Student: The target is the HTH iclR-type domain-containing protein from Chloroflexota, with this sequence: MYTHIYWQAWHALDAPGQQVLLTMPLAQGGTIAQISALSGLDEPTVDNALATLAHRSLVQVGGTLTDRRYTIHRLTETFLLTEALKWQT
The starting binder is an 81-residue minibinder: SDEDEAEMFEIFKGILERLLENPEEFSIIFPKRIKDLLEEAAEIDAEIYEEAKEKFLDFFENHKDNHPELADEVKELFEDD

This is the structural model for those sequences.
């Protein structure tokens, strides 16, 4: 079951890391400013969280030096959306 | 666990609320992508698609006064199923 590995990765993150990672299905190819707007976190916090996520291979860094863009793998998107949307009361 | 999923959903709800404050930046392409991802997840577990679709539509219905055009777009997108 692939979700077990992703749940371990999720629990290893601090709160800013979790908040930033969960924006990514809505902000694929996004800039720090776009991720900041969605996460509600300031840009320095988002920048630090993205660095951690990239180090753990949970996000990919692309774009240019002056226009950096962030993406996540499709399987990561699927995990985040399906788990976030199947909550129980 | 149920606590893990509930915690993740609360974060996700906040993100969606902030998206509604800036809908032009995160426009029509985002709901189509979400639908495509849910359809892929349905290949693993068909019940996931229906549960997720229902909750996603319910969120936009509950916030339709804020952004009726986006709510209509999301509703129409899933009606083509």
């Amino acid at each position: 079951m692939y979700t077990h590995i992703y749940w371990q990765a999720w629990h290893a993150l601090d709160a800013p890391g979790q908040q930033v990672l969960l924006t990514m299905p809505l902000a694929q190819g996004g800039t720090i400013a776009q991720i900041s707007a969605l996460s509600g976190l300031d840009e320095p916090t988002v920048d630090n969280a993205l660095a951690t996520l990239a180090h753990r291979s949970l996000v990919q860094v692309g774009g240019t030096l002056t226009d950096r863009r962030y993406t996540i793998h499709r399987l990561t998107e699927t995990f985040l959306l399906t788990e976030a949307l199947k909550w129980q009361t | 666990s149920d606590e893990d999923e509930a915690e993740m959903f609360e974060i996700f709800k906040g993100i969606l609320e902030r998206l509604l404050e800036n809908p032009e930046e995160f426009s029509i392409i985002f709901p189509k992508r979400i639908k495509d991802l849910l359809e892929e997840a349905a290949e693993i577990d068909a019940e996931i698609y229906e549960e997720a679709k229902e909750k996603f539509l319910d969120f936009f219905e509950n916030h339709k006064d804020n952004h009726p055009e986006l709510a209509d777009e999301v509703k129409e997108l899933f009606e083509d199923d």
Everything said here about structure and binding is inferred by computation, not observed in an experiment.
The first candidate is p.Glu5Arg, in the binder's helix 1. What does Glu5 touch, and what does the edit do?

Tutor: Glu5 lies against the target's Trp7, Lys86 and Trp87, with the like-charged Glu83 close by. Computed binding stays about level, so the starting design remains the running best. Arg5 keeps those three neighbours and forms a salt bridge with Glu83. It also brings a positive charge near Lys86, which may offset the gain.

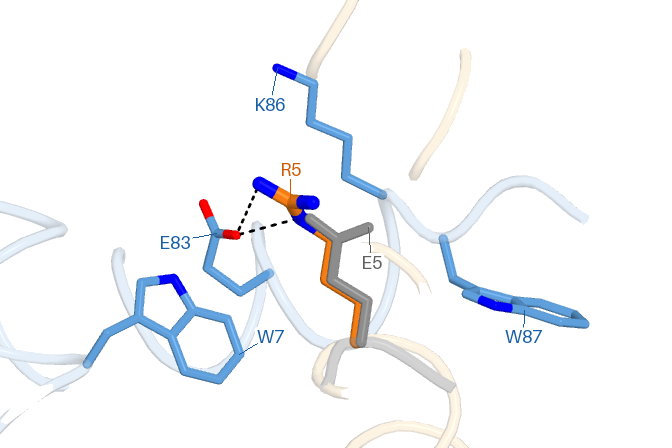
Close-up of p.Glu5Arg, with the old side chain in gray, the new one in orange and the target's Trp7, Glu83, Lys86 and Trp87 in blue. Each close-up shows one of several predicted models, with close polar atoms joined by dashes; the discussion ignores those that don't recur across predictions.

Student: Next is p.Leu37Ile, in the binder's helix 2. What is around Leu37?

Tutor: Leu37 rests on the target's Arg74, Glu77 and Leu81. The candidate scores about even with the running best, and the edit is not kept. Ile37 still meets Glu77 and Leu81 but loses Arg74. Elsewhere, the binder's Leu16 lets go of the target's Leu26, and Arg18 loses a hydrogen bond to the backbone of Leu38. One nonpolar side chain has replaced another of similar size, which probably explains the small effect.

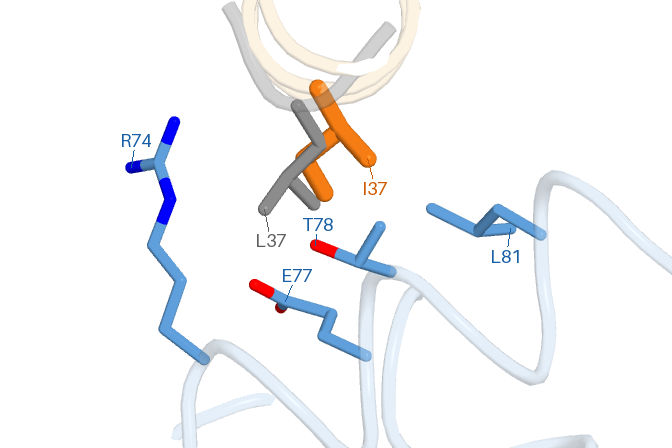
Close-up of p.Leu37Ile with the target's Arg74, Glu77, Thr78 and Leu81.

Student: Now two edits together, p.Ile11Met + p.Leu37Arg, in helices 1 and 2. What do the original residues do?

Tutor: Ile11 sits against the target's Trp10, Gln19 and Leu22, while Leu37 covers Arg74, Glu77 and Leu81. The pair is predicted to bind better, so both edits are carried forward in a new running best. Met11 keeps its neighbours and adds Gln18. Arg37 keeps all of its own and gains a salt bridge with Glu77, despite the like charge of Arg74 nearby. That new charge pairing may help, but this candidate alone cannot divide the credit.

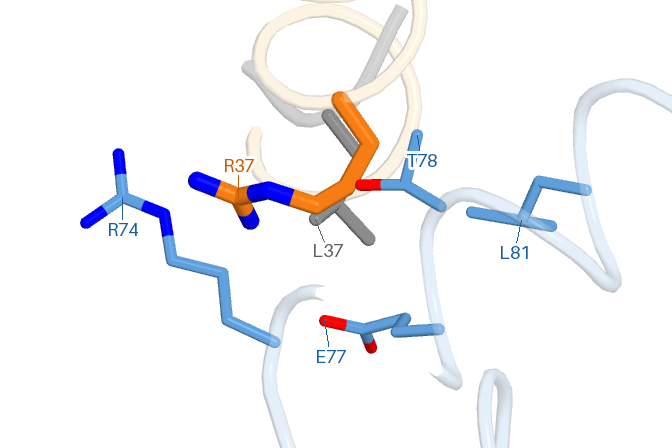
Close-up of p.Leu37Arg with the target's Arg74, Glu77, Thr78 and Leu81.

Student: On that background comes p.Met8Lys, in helix 1. What surrounds Met8?

Tutor: A mostly nonpolar patch of the target: Trp7, Trp10, Phe79 and Ala84, plus Glu83. The modelled interaction gets weaker, and Met8 stays. Lys8 reaches only Trp7 and Trp10. Nearby, the binder's Asp4 loses both its contact with Trp7 and its hydrogen bond to His11, and Glu5 also leaves Trp7. A charged side chain is likely a poor substitute for a nonpolar one here.

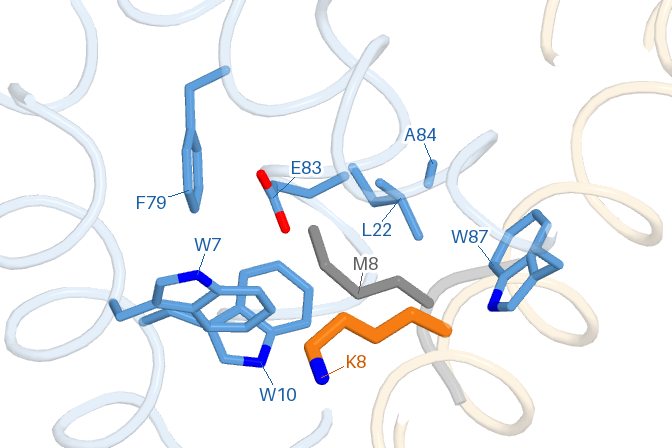
Close-up of p.Met8Lys with the target's Trp7, Trp10, Leu22, Phe79, Glu83, Ala84 and Trp87.

Student: What about p.Ala6Tyr, also in helix 1?

Tutor: Ala6 is a small residue touching one target residue, Trp87. With the edit, computed binding goes up, and Tyr6 joins Met11 and Arg37 in the running best. Tyr6 still meets only Trp87, but as a much larger side chain it can probably cover more of it. Around it, the binder's Glu5 trades the target's Trp7 for Trp87, Arg18 gains a hydrogen bond to the backbone of Ser39, and the binder's Leu38 loses Leu85.

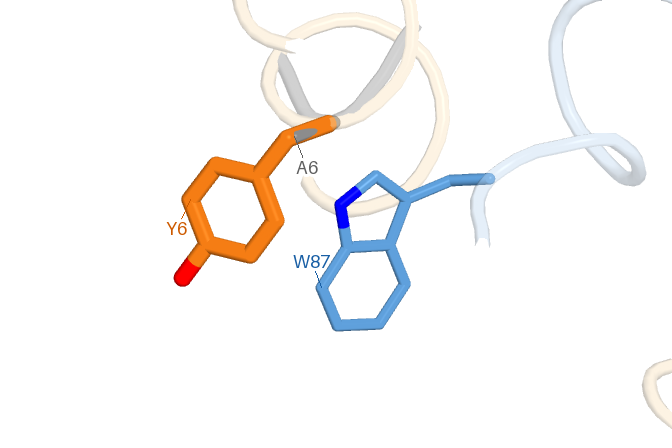
Close-up of p.Ala6Tyr with the target's Trp87.

Student: The next candidate is p.Arg37Trp. What would be replaced?

Tutor: Arg37 lies along the target's Arg74, Glu77 and Leu81 and holds the salt bridge with Glu77. The candidate comes out far behind in the prediction, so Arg37 remains. Trp37 finds Pro25 and Leu26, stays on Glu77 and Leu81, and even hydrogen-bonds to Glu77. What it lacks is a positive charge to pair with that glutamate, a likely part of the loss. The binder's Glu5 also loses its salt bridge with Lys86 and its contact with Trp87, and Phe12 loses Leu85.

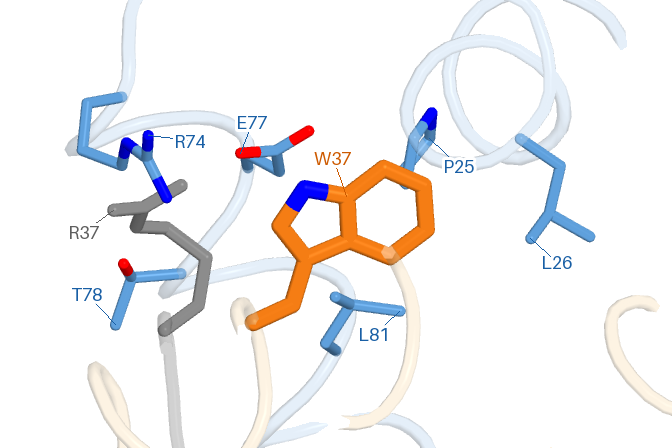
Close-up of p.Arg37Trp with the target's Pro25, Leu26, Arg74, Glu77, Thr78 and Leu81.

Student: And p.Arg37Tyr + p.Glu40Lys, both in helix 2?

Tutor: Arg37 has the contacts just described, and Glu40 forms a salt bridge with the target's Arg74. Together the edits are predicted to bind much worse, and neither is kept. Tyr37 holds on to Leu81 alone, and Lys40 has no lasting contact with the target. Both salt bridges are gone, and Lys40 would bring positive charge towards the positive Arg74. That plausibly accounts for the drop, though the two edits can't be separated here.

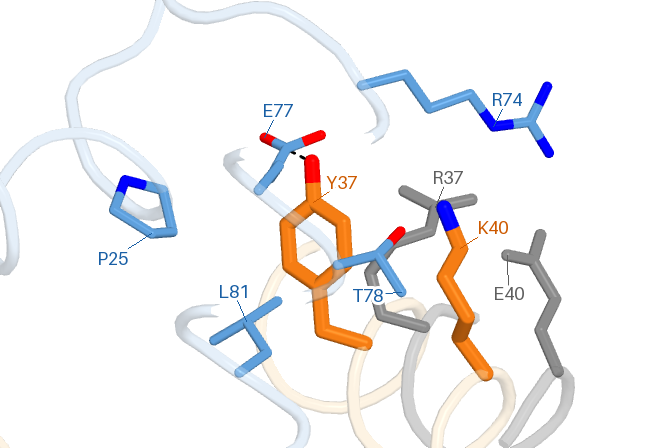
Close-up of p.Arg37Tyr + p.Glu40Lys, the old binder laid onto the new pose, with the target's Pro25, Arg74, Glu77, Thr78 and Leu81.

Student: Then p.Phe12Leu, in helix 1. What does the phenylalanine cover?

Tutor: It spreads over five nonpolar target residues: Leu22, Leu26, Leu81, Ala84 and Leu85. Even so, the prediction hardly moves, and the running best keeps Phe12. Leu12 reaches only Ala84 and Leu85. The binder's Phe9 picks up Leu85, while Met8 loses Leu22 and Arg33 loses a hydrogen bond to the backbone of Pro25. On contacts alone one might expect a cost, so they don't explain this result.

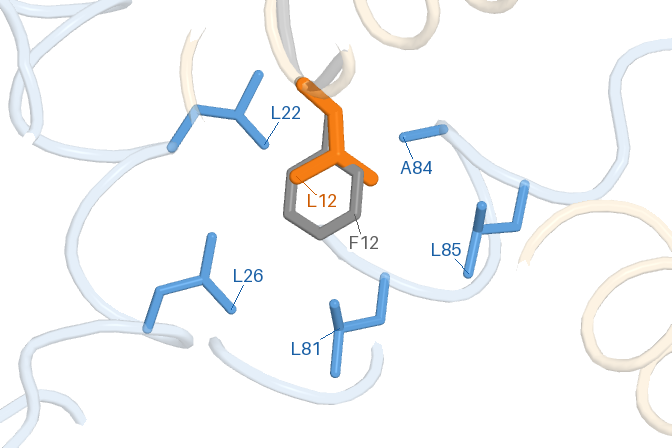
Close-up of p.Phe12Leu with the target's Leu22, Leu26, Leu81, Ala84 and Leu85.

Student: Next, p.Asp4Leu, near the start of helix 1?

Tutor: Asp4 touches the target's Trp7 and hydrogen-bonds to His11. The edited design scores below the running best, so Asp4 stays. Leu4 still rests on His11, but its side chain cannot hydrogen-bond, which is a likely cost. Other contacts shift too: the binder's Glu5 loses its salt bridge with Lys86, Tyr6 leaves Trp87 and Phe9 leaves Ala84, while Lys55 gains Gln88.

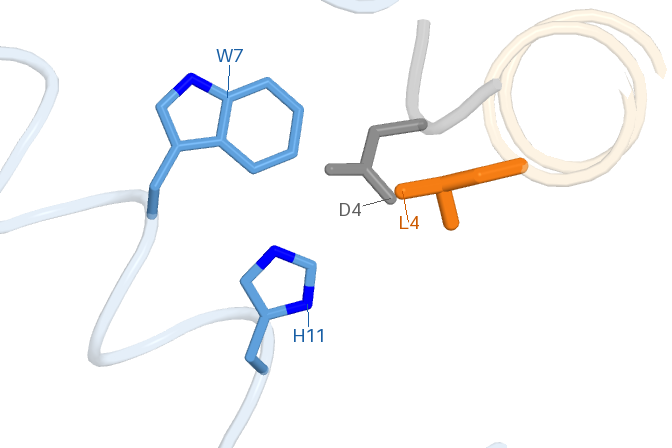
Close-up of p.Asp4Leu with the target's Trp7 and His11.

Student: Now helix 3, with p.Glu51Ile + p.Lys55Leu. What are those two doing?

Tutor: Glu51 hydrogen-bonds to the target's Gln88. Lys55 lies against Leu85 and Trp87 and hydrogen-bonds to the backbone of Trp87. As a pair, the edits make the modelled interaction weaker, and both are dropped. Ile51 rests on Gln88, and Leu55 keeps only Leu85. The binder's Ile48 gains Lys86, but Glu5 loses Lys86 and Trp87, and Ile15 loses Leu38. Two polar links disappear at once, perhaps at a cost, but which edit matters is unclear from this candidate.

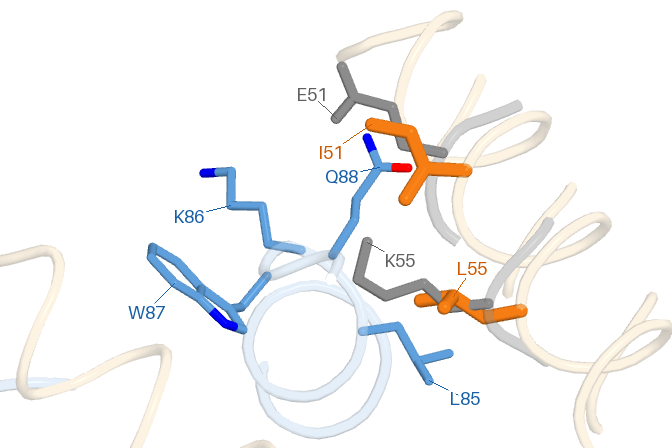
Close-up of p.Glu51Ile + p.Lys55Leu with the target's Leu85, Lys86, Trp87 and Gln88.

Student: What of p.Glu25Asp, in the loop between helices 1 and 2?

Tutor: Glu25 is at the margin, with only a faint contact to the target's Gln34. Computed binding is essentially unchanged, and the edit is not adopted. Asp25 has the same faint contact and the same negative charge, so a small effect is unsurprising.

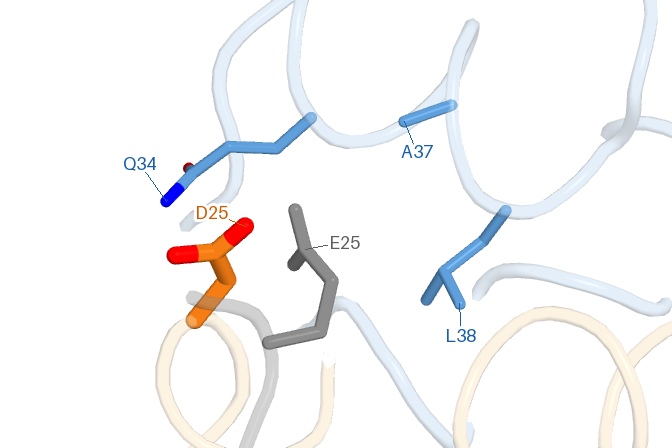
Close-up of p.Glu25Asp with the target's Gln34, Ala37 and Leu38.

Student: And p.Met8Leu?

Tutor: In the running best, Met8 meets the target's Trp7, Trp10, Leu22, Phe79, Glu83 and Ala84. The swap is predicted to bind about equally well, so Met8 is retained. Leu8 keeps all of these except Phe79, and the binder's Ile15 loses Leu38. Leucine is nonpolar and of similar size, which probably suits this patch where lysine did not.

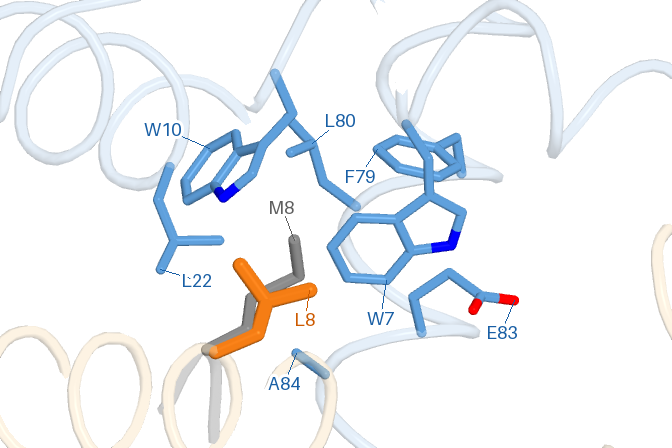
Close-up of p.Met8Leu with the target's Trp7, Trp10, Leu22, Phe79, Leu80, Glu83 and Ala84.

Student: Consider p.Glu51Ile by itself, with Lys55 left in place.

Tutor: Glu51 has its hydrogen bond to the target's Gln88. This candidate comes out ahead in the prediction, so Ile51 joins Tyr6, Met11 and Arg37 in the running best. Ile51 gives up the hydrogen bond but rests on both Lys86 and Gln88. The binder's Ile15 loses Leu26. Nonpolar contact with the carbon chains of those residues may outweigh the lost polar link. Since Ile51 helps alone, the earlier pair's deficit probably traces to losing Lys55.

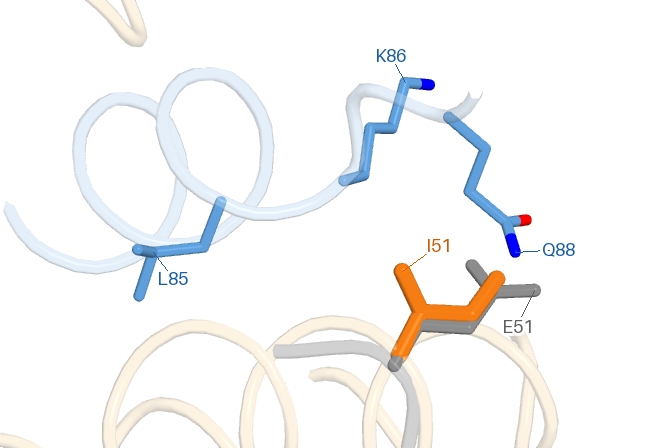
Close-up of p.Glu51Ile with the target's Leu85, Lys86 and Gln88.

Student: Another pair: p.Leu19Met + p.Ile34Leu, in helices 1 and 2?

Tutor: Leu19 touches the target's Leu26 and Leu38, and Ile34 touches Leu81. The prediction puts the pair level with the running best, which stands. Met19 and Leu34 keep exactly those contacts, and the binder's Ile15 regains Leu26. Both swaps exchange one nonpolar side chain for another, so little change is reasonable.

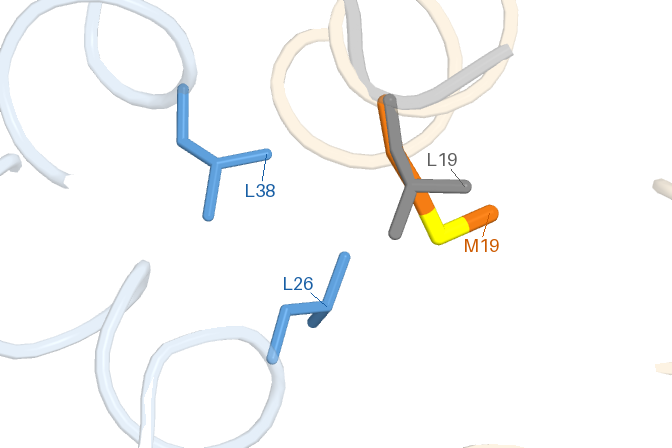
Close-up of p.Leu19Met with the target's Leu26 and Leu38.

Student: Then p.Arg37Ile, with everything else in the running best unchanged?

Tutor: Arg37 still spans the target's Arg74, Glu77 and Leu81 and holds its salt bridge with Glu77. Computed binding goes down sharply, and Arg37 stays. Ile37 touches only Leu81. Several contacts rearrange: the binder's Glu5 gains Trp7, Met8 swaps Leu22 and Phe79 for Leu80, and Leu26 gains Arg33 but loses Phe30. The lost charge pairing with Glu77 is again the likely main cost.

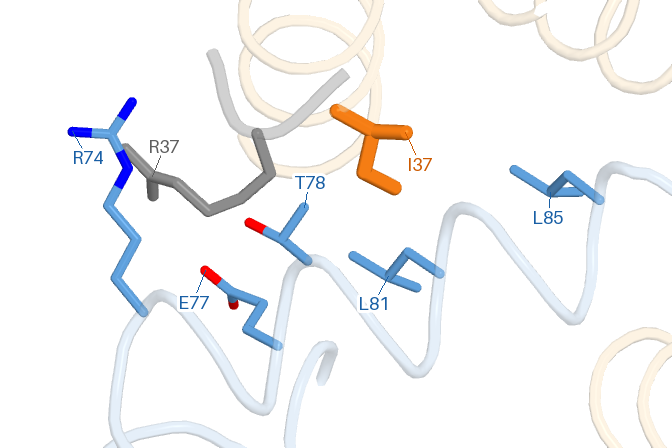
Close-up of p.Arg37Ile with the target's Arg74, Glu77, Thr78, Leu81 and Leu85.

Student: In helix 3, what does p.Ile48Thr do?

Tutor: Ile48 rests on the target's Thr82. The candidate is predicted to bind worse, and Ile48 is kept. Yet Thr48 still touches Thr82 and adds Lys86, and the binder's Ile15 gains Leu26. The contact changes don't account for the loss; threonine's more polar side chain may simply suit the spot less well.

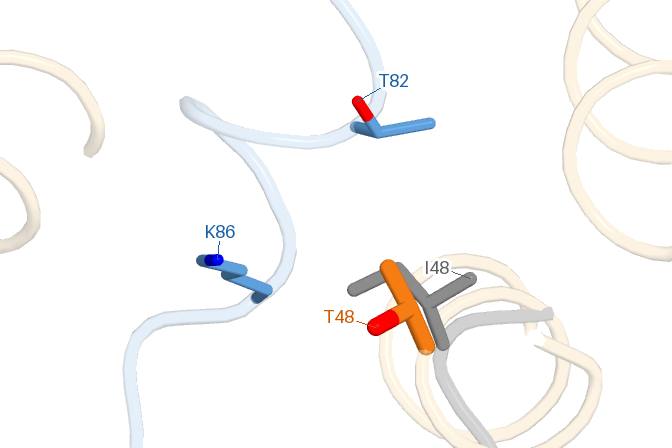
Close-up of p.Ile48Thr with the target's Thr82 and Lys86.

Student: And p.Tyr6Arg?

Tutor: Tyr6 lies against the target's Trp87. Replacing it leaves the predicted binding about where it was, so Tyr6 stays. Arg6 also lies against Trp87. Both side chains are large, so size may matter more here than an aromatic ring.

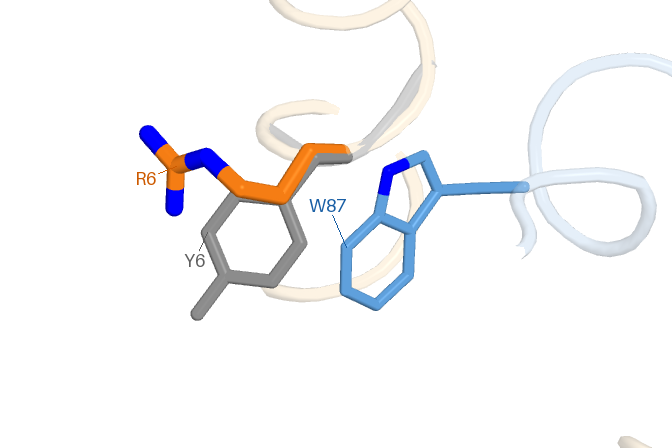
Close-up of p.Tyr6Arg with the target's Trp87.

Student: Which design is best overall, then?

Tutor: The one carrying p.Ala6Tyr + p.Ile11Met + p.Leu37Arg + p.Glu51Ile, predicted to bind far better than the start: SDEDEYEMFEMFKGILERLLENPEEFSIIFPKRIKDRLEEAAEIDAEIYEIAKEKFLDFFENHKDNHPELADEVKELFEDD

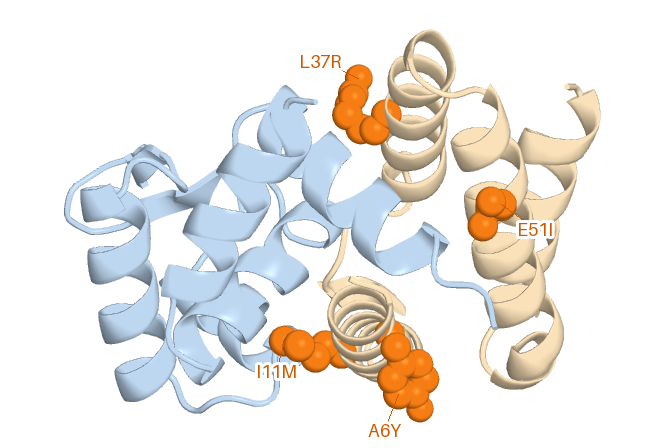
The whole final complex, with the target in pale blue, the binder in pale orange and the side chains that differ from the start as orange spheres.

Student: So what does this target want from a binder?

Tutor: The predictions favor a largely nonpolar helix 1 against the target's Trp7, Trp10, Leu22 and Ala84, with charged or polar groups placed where they find partners. Position 37 is the most sensitive tested: keep arginine facing Glu77, because tryptophan and isoleucine each cost a great deal, as did tyrosine alongside a second edit. Position 8 wants a nonpolar side chain, methionine or leucine, not lysine. Position 4 favors aspartate, which can hydrogen-bond to His11, over leucine.

Against Trp87, position 6 favors a large side chain, tyrosine or arginine, over alanine. In helix 3, isoleucine is favored at 51 over glutamate and at 48 over threonine. Keeping Lys55 looks wise, though that rests on comparing a pair with a single edit. Keeping Glu40 opposite Arg74 is sensible but less certain, as it was only changed together with Arg37. Met11 was never tested apart from Arg37, so its own share is unknown.

Other places look forgiving: 5 accepts either charge, 12 accepts leucine, 25 accepts aspartate, and 19 and 34 together accept similar nonpolar swaps. The main things to avoid are removing the positive charge at 37 and putting a charge at 8. Counting contacts is not enough either, since Phe12 could lose several at little predicted cost, while Ile48 gave way to a residue with more contacts and a worse prediction.